# Side-chain recognition of Pdzd8 by an antibody Fv

The target was PDZ domain-containing protein 8 (Pdzd8) from Drosophila melanogaster.

Target sequence: HQESLRRASALVSLNFVMQFLFHEFKNSNRVRKWFYRKLSIELDELISKTTTGKLLDKLTIKELELGDQFPDVKSLSVHNVELDKDEQRIENLDLLLDINYVGNFTTSIDADMVLGKKGSITLRVKQLSGMARLQFTRKPYTHWSISFLGDPELILDIESKYQGRQMQSNITNLISNQIRKAVRRKHTLPNYKLRYKP

Starting heavy (HC) and light (LC) variable domains, each numbered sequentially: VH: QVQLVQSGAEVKKPGASVKVSCKASGGTFSNYAIHWVRQAPGQGLEWIGYIIPLFGITHYNQKFKNRVTMTRDTSTSTAYMELSRLRSEDTAVYYCARGSYDSSGYEYFDYWGQGTTLTVSS VL: DIQMTQSPSSLSASVGDRVTITCKASQSVHYSGDSYMNWYQQKPGKAPKLLIYAASSLQSGVPSRFSGSGSGTDFTLTISPVQAEDFATYYCQQSYNDPYTFGAGTKLELK

This is the structural model for those sequences.
Amino acid sequence: HQESLRRASALVSLNFVMQFLFHEFKNSNRVRKWFYRKLSIELDELISKTTTGKLLDKLTIKELELGDQFPDVKSLSVHNVELDKDEQRIENLDLLLDINYVGNFTTSIDADMVLGKKGSITLRVKQLSGMARLQFTRKPYTHWSISFLGDPELILDIESKYQGRQMQSNITNLISNQIRKAVRRKHTLPNYKLRYKP
Amino acid sequence: QVQLVQSGAEVKKPGASVKVSCKASGGTFSNYAIHWVRQAPGQGLEWIGYIIPLFGITHYNQKFKNRVTMTRDTSTSTAYMELSRLRSEDTAVYYCARGSYDSSGYEYFDYWGQGTTLTVSS
Amino acid sequence: DIQMTQSPSSLSASVGDRVTITCKASQSVHYSGDSYMNWYQQKPGKAPKLLIYAASSLQSGVPSRFSGSGSGTDFTLTISPVQAEDFATYYCQQSYNDPYTFGAGTKLELK
Repeated sequence: HQESLRRASALVSLNFVMQFLFHEFKNSNRVRKWFYRKLSIELDELISKTTTGKLLDKLTIKELELGDQFPDVKSLSVHNVELDKDEQRIENLDLLLDINYVGNFTTSIDADMVLGKKGSITLRVKQLSGMARLQFTRKPYTHWSISFLGDPELILDIESKYQGRQMQSNITNLISNQIRKAVRRKHTLPNYKLRYKP
Repeated sequence: QVQLVQSGAEVKKPGASVKVSCKASGGTFSNYAIHWVRQAPGQGLEWIGYIIPLFGITHYNQKFKNRVTMTRDTSTSTAYMELSRLRSEDTAVYYCARGSYDSSGYEYFDYWGQGTTLTVSS
Repeated sequence: DIQMTQSPSSLSASVGDRVTITCKASQSVHYSGDSYMNWYQQKPGKAPKLLIYAASSLQSGVPSRFSGSGSGTDFTLTISPVQAEDFATYYCQQSYNDPYTFGAGTKLELK
């Protein structure tokens, strides 16, 4: 009873600290550049993997808002810890996190299409929830990686325009289908782990 | 009422090409995906690919990628599938189907054409 | 490619029976609240007709005696009670990954 209360208190403290750090740093140029770079990589992969890319001249990220909240950690466990031979540094750290995100991450992407046509998409993440594996390793180089152990709950709000006009619902639903499929391919094991450097 | 009407039966020799049409009526055409599915005699169903007429975007099952071409004519609300370098194993009924999407982006095939029989024999 | 294993390949039933057809995918077809499994009915000489999409959603105009269930890899189509017009071949189909694939079919015949 007392140990479970200590664990609950530790999670509350962790979530408080992470929310505090998130709000202190979410508007820094370094953090924003990091997210722009990661999103650009994902967009480039999306274009190269779909027939939609044949129609695009240029994608521009017009807006990137990190939202109102950092993901809430409902549980955290250390799956594996490895130290170097001198036991001075962590060589590998493997964490399992049960996360719930409702922070409304938002991005707006403009597309310049062939024949001078223009489109835009605004994507908002309403919910992202699931069991994630967060790994730190120093080999072959120091980095973190993150992936979901199964299909996460992912709820998106998508608005799309073509030539400045709101697209019809079936067209927007079709675009939503294609985006969800692409995101699923990239972020769920066994298909992919997203790696990042600190 | 939405209806998909396909072109008539075809008999072809090996090495030839065939072009099957799928004309939509009674509703909008360009806002949906048009899928092509075939069924060999006594066999199950095999997905070939789709076209999105509004954008002209196509996606093909890799099995057919070198031999299939899908096009559309939006003025006549007609989708086309052309299969080249025909073989006897291409003998099948070819169906078109309209892909609709629910609000979450889930695709479902709400209307099907009547089918076009292709026979490939020497 | 995702393999779809349907069983049984055929079965016989009388009008009024409860019939269950199963479909197993070689990998999970679930994503973000949706199971990407569809069921079709096909009568000889006719195009397939959609019965169930997203594992359990009944298509408009399809009688409520058809129901679908399951998630992940294991899916079931249930017909109860079977009617005379239900004698046909039934196919499952995944729309999770390209290429979309169908089961080999289950023929429902009058006993």

All structures and outcomes came from computational predictions of the interface, not from measurement.

## 1. Mutant at HC 57

The first substitution was I to Y at HC position 57. The starting baseline had no reliable placement on the target, so the isoleucine had no assignable partners. The change was likely a wash: the mutant was equally poorly placed, and it was dropped.

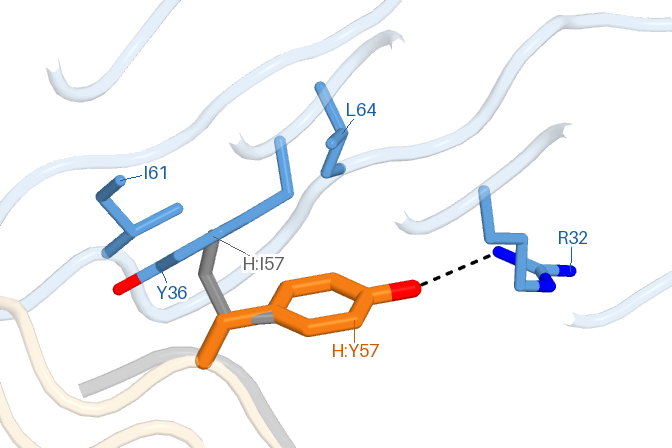
I to Y at HC position 57 near target R32, Y36, I61 and L64, with the old binder overlaid on the new pose (old side chain gray, new orange, target blue). Each close-up shows one of several predicted models, with close polar atoms joined by dashes; the text follows the consensus of the predictions, so the two can differ.

## 2. Mutant at HC 31, 32 and 101

The HC received N to D at position 31, Y to I at 32 and Y to L at 101, all sites without established contacts. In the prediction, this mutant behaved as poorly as the baseline. No dependable binding mode emerged, and the starting sequence stayed.

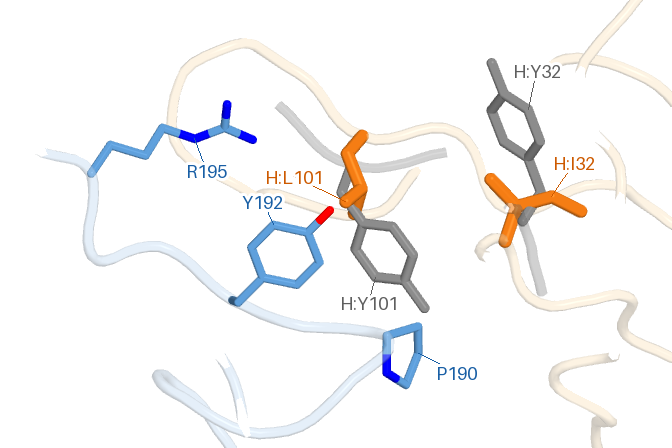
HC Y to L at position 101 and Y to I at 32 near target P190, Y192 and R195, with the old binder overlaid on the new pose.

## 3. Mutant at HC 54 and LC 31

L to I at HC position 54 accompanied Y to F at LC position 31. Neither old residue had defined partners. The mutant was predicted to engage the target far more tightly, and it became the baseline.

HC I54 lay against target Y162 and I171, while LC F31 nestled among target P152, R180, V183 and R184. Proline, valine and arginine's aliphatic stems can form a nonpolar niche, which plausibly suited a ring without a hydroxyl. Neither substitution, however, was tested alone.

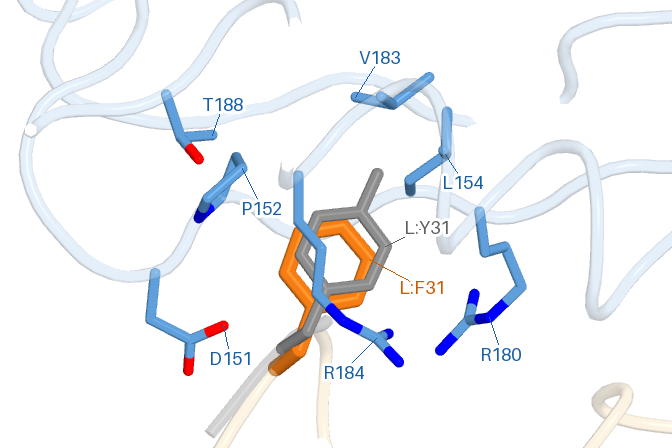
Y to F at LC position 31 among target P152, L154, R180, V183 and R184.

## 4. Mutant at LC 31

F to I at LC position 31 replaced the ring that touched target P152, R180, V183 and R184. The binder's modelled hold was far weaker, and F31 was retained. The mutant had no credible placement, suggesting that hydrophobicity was insufficient without phenylalanine's reach and flat shape.

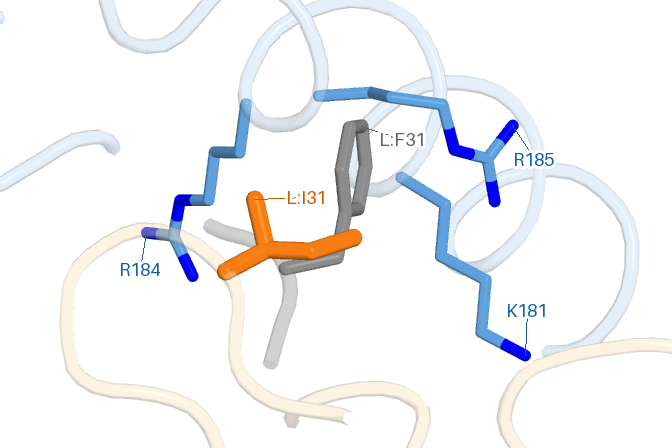
F to I at LC position 31 near target K181, R184 and R185, with the old binder overlaid on the new pose.

## 5. Mutant at HC 58 and LC 30 and 97

T to P at HC position 58 joined H to R at LC position 30 and N to D at LC position 97. The threonine had no stable partner, the histidine hydrogen-bonded to target D151, and the asparagine grazed target R184. The computed verdict was a slight gain, and all three entered the baseline.

LC R30 formed a salt bridge with target D151, and LC D97 and D98 paired with target R185. The LC F31 backbone also bonded to target D151. HC P58 merely brushed target T51, though neighboring HC I57 gained contact with target T52. Complementary charges probably helped, but individual contributions were unresolved.

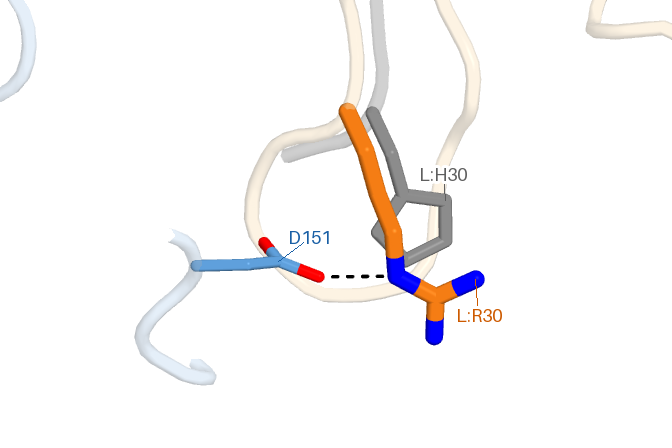
H to R at LC position 30 beside target D151.

## 6. Mutant at HC 30, 31, 57 and 59

The HC substitutions were S to T at position 30, N to S at 31, I to Y at 57 and H to N at 59. S30 and H59 had skimmed target I171 and T52, respectively. N31 had contacted target Q168, N170 and I171, and I57 had rested on target T51, T52 and L55. Predicted affinity roughly matched the baseline, which stood.

HC S31 preserved the hydrogen bonds to target Q168 and N170. HC Y57 met target T50 and bonded to Q178, but HC I54 and F55 lost target Y162. New polar contacts may have offset lost packing.

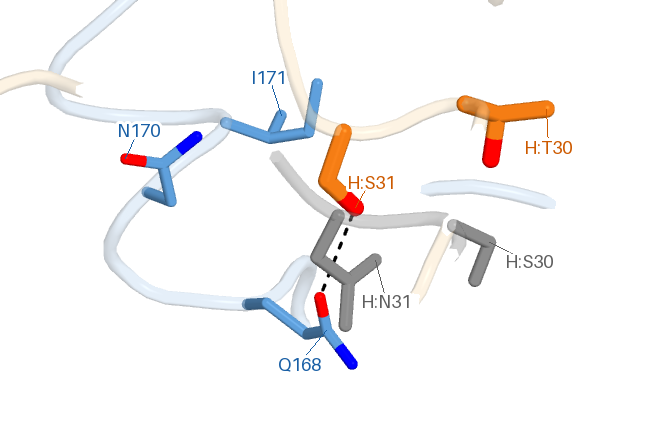
HC N to S at position 31 and S to T at 30 near target Q168, N170 and I171.

## 7. Mutant at HC 31, 65 and 99

Here the HC carried N to S at position 31, K to E at 65 and G to A at 99. N31 had bonded to target Q168 and N170, framework K65 had no lasting contact, and G99 had grazed target N170. The combination was likely neutral and was set aside. Serine kept asparagine's hydrogen bonds, and the other sites remained peripheral, which probably explained the tolerance.

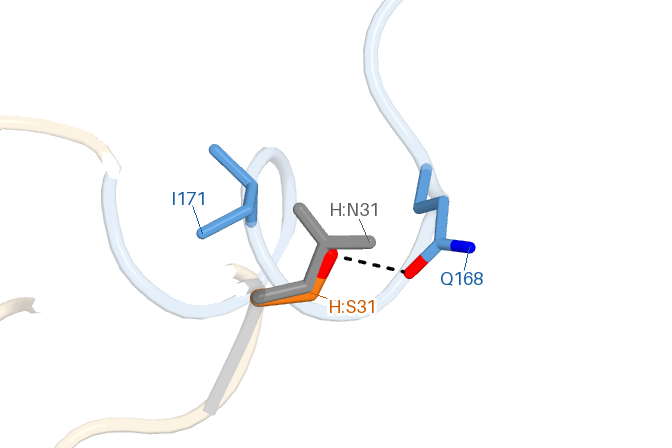
N to S at HC position 31 near target Q168 and I171.

## 8. Mutant at HC 31, 55 and 57

N to S at HC position 31, beside target Q168, came with F to W at HC 55 and I to V at HC 57. F55 had covered target M113, Y162, M167 and I171, and I57 had touched target T51, T52 and L55. The modelled mutant behaved much like the baseline and was not adopted.

HC W55 exchanged target M113 for I175, while HC S31 and V57 kept their predecessors' partners. One hydrophobic fit apparently replaced a comparable one.

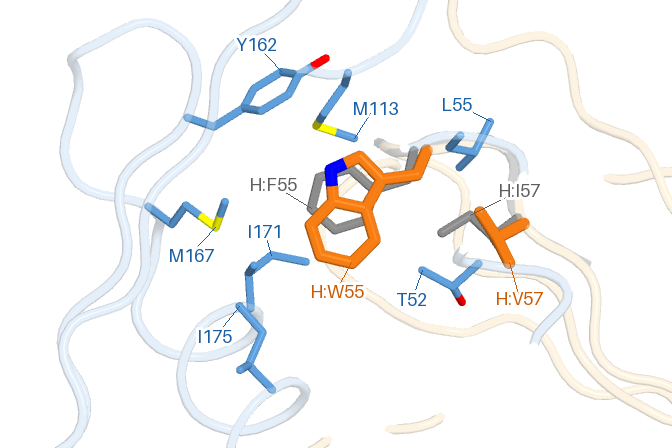
HC F to W at position 55 and I to V at 57 among target T52, L55, M113, Y162 and I175.

## 9. Mutant at HC 32, 54 and 101

The HC received Y to N at position 32, I to T at 54 and Y to V at 101. Y32 had leaned on target N170, I54 on target Y162, and Y101 on target N173, L174 and N177. The mutant was expected to engage less tightly than the baseline and was discarded.

HC N32 bonded to target N170, and HC T54 still touched target Y162. HC V101 kept its backbone bonds but no longer reached target N177, and hydrogen bonds from HC G105 to target N177 and HC N31 to target Q168 vanished. Smaller side chains probably buried less surface, though no single substitution could be blamed.

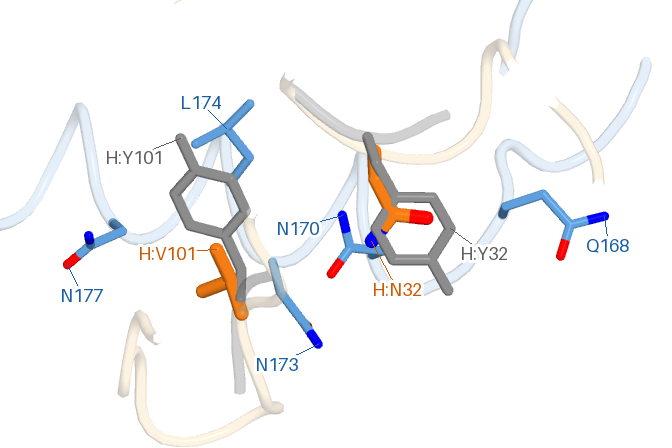
HC Y to V at position 101 and Y to N at 32 near target N170, N173, L174 and N177.

## 10. Mutant at HC 30, 31 and 55

This HC mutant combined S to T at position 30, N to S at 31 and F to W at 55. All three old residues had bordered target I171, with F55 also covering target M113, Y162 and M167. The predicted hold was essentially unchanged, and the baseline remained.

HC T30 and S31 kept similar contacts, whereas HC W55 rested only on target I175 and HC I54 lost target Y162. The contacts did not explain why this sparser packing cost so little.

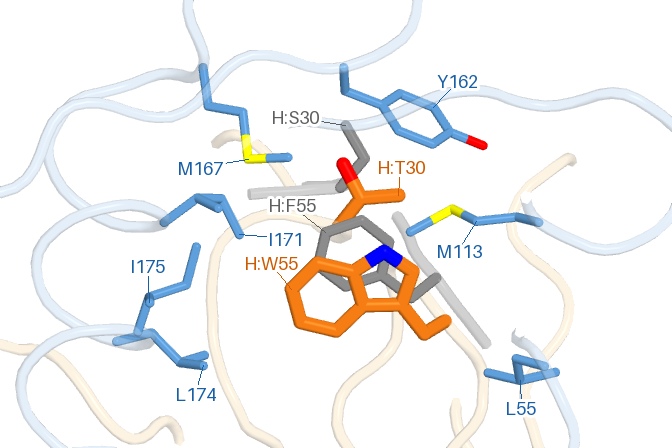
HC F to W at position 55 and S to T at 30 near target M113, Y162, M167, I171 and I175.

## 11. Mutant at HC 33, 55 and 57

The HC substitutions were A to V at position 33, F to W at 55 and I to F at 57. A33 had scarcely reached target L174, F55 had covered target M113, Y162, M167 and I171, and I57 had met target T51, T52 and L55. The computed verdict was a small gain, making this the baseline.

HC V33 settled against target L174, HC W55 added target I175 to phenylalanine's partners, and HC F57 retained target T52 and L55. Fuller hydrophobic coverage was the likely reason. Tryptophan had also appeared in neutral mutants, so credit belonged to the combination.

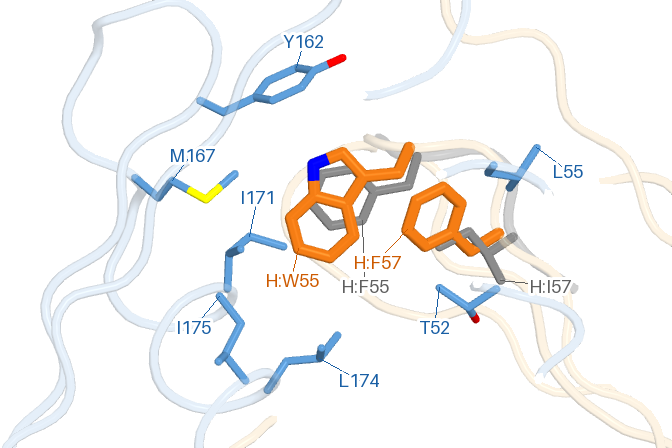
HC F to W at position 55 and I to F at 57 among target T52, L55, Y162, M167, I171 and I175.

## 12. Mutant at HC 31 and LC 54 and 57

N to S at HC position 31 joined A to D at LC position 54 and S to N at LC position 57. Only HC N31 had regular partners, target Q168 and N170. Expected affinity stayed near the baseline, which was kept. HC S31 hydrogen-bonded to target Q168, while both LC sites still lacked stable contacts and presumably mattered little.

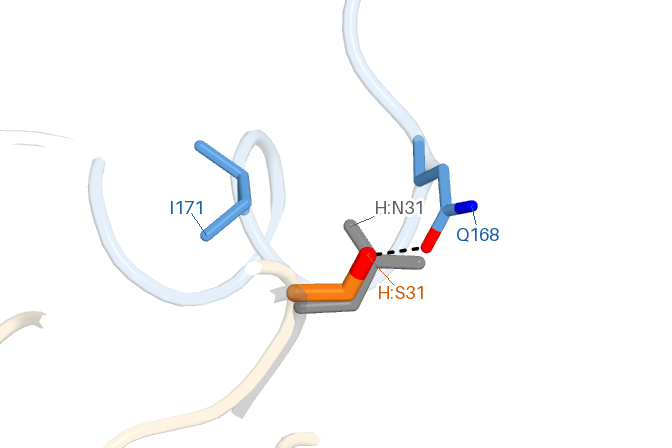
N to S at HC position 31 beside target Q168 and I171.

## 13. Mutant at LC 31

F to E at LC position 31 replaced a ring then surrounded by target P152, L154, R180, V183 and R184. This was likely a severe setback, and it was rejected. The binder could no longer be placed reliably. Despite the nearby arginines, the niche seemed to need a nonpolar ring, and burying a carboxylate near target D151 may have added a penalty.

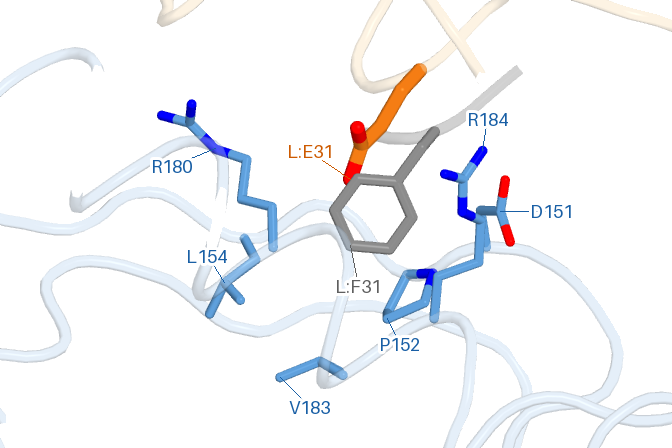
F to E at LC position 31 among target D151, P152, L154, R180, V183 and R184.

## 14. Mutant at HC 31 and 65 and LC 54

N to S at HC position 31 accompanied K to E at HC position 65 and A to D at LC position 54. The asparagine had touched target Q168 and N170; the others had no persistent partners. In the model, the mutant behaved about like the baseline and was not carried forward. HC S31 bonded to target Q168 and N170, and the added carboxylates found no partners, probably leaving recognition undisturbed.

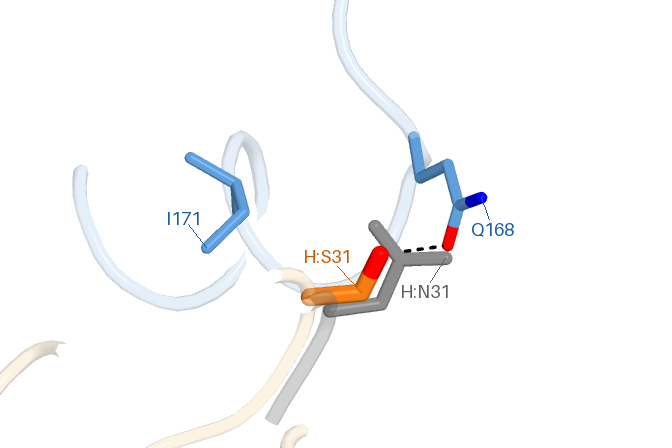
N to S at HC position 31 with target Q168 and I171.

## What the predictions favored

Mutant 11, which inherited the substitutions of mutants 3 and 5, was best overall. It was predicted to bind far better than the start, with moderate confidence in its interface.

Final sequence: VH: QVQLVQSGAEVKKPGASVKVSCKASGGTFSNYVIHWVRQAPGQGLEWIGYIIPIWGFPHYNQKFKNRVTMTRDTSTSTAYMELSRLRSEDTAVYYCARGSYDSSGYEYFDYWGQGTTLTVSS VL: DIQMTQSPSSLSASVGDRVTITCKASQSVRFSGDSYMNWYQQKPGKAPKLLIYAASSLQSGVPSRFSGSGSGTDFTLTISPVQAEDFATYYCQQSYDDPYTFGAGTKLELK

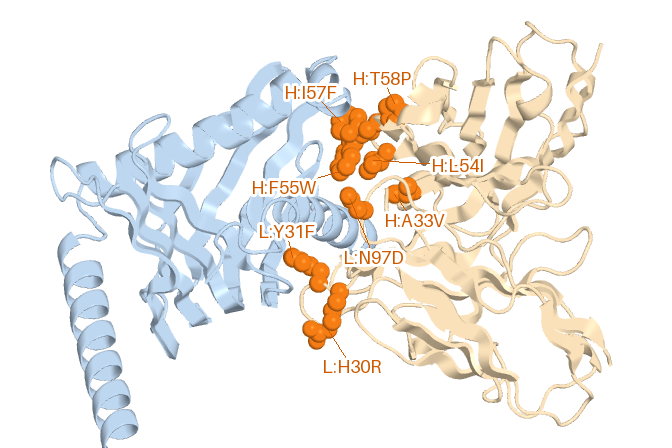
The final complex, with the target pale blue, the binder pale orange and side chains differing from the start as orange spheres.

On the LC, the predictions favored phenylalanine at position 31, seated among target P152, L154, R180, V183 and R184. Matched charges flanked it: LC R30 faced target D151, LC D97 faced target R185, and LC D98 faced target K181 and R185.

On the HC, they favored hydrophobic coverage: V33 on target L174, I54 on target Y162, W55 across the patch around target M167 and I171, and F57 on target T52 and L55. HC Y101 lay along the target helix bearing N173, L174 and N177, while HC 31 accepted asparagine or serine.

The predictions argued against isoleucine or glutamate at LC 31 and against shrinking HC 32, 54 and 101 together. Mutants adding charges outside the contact surface brought no computed benefit.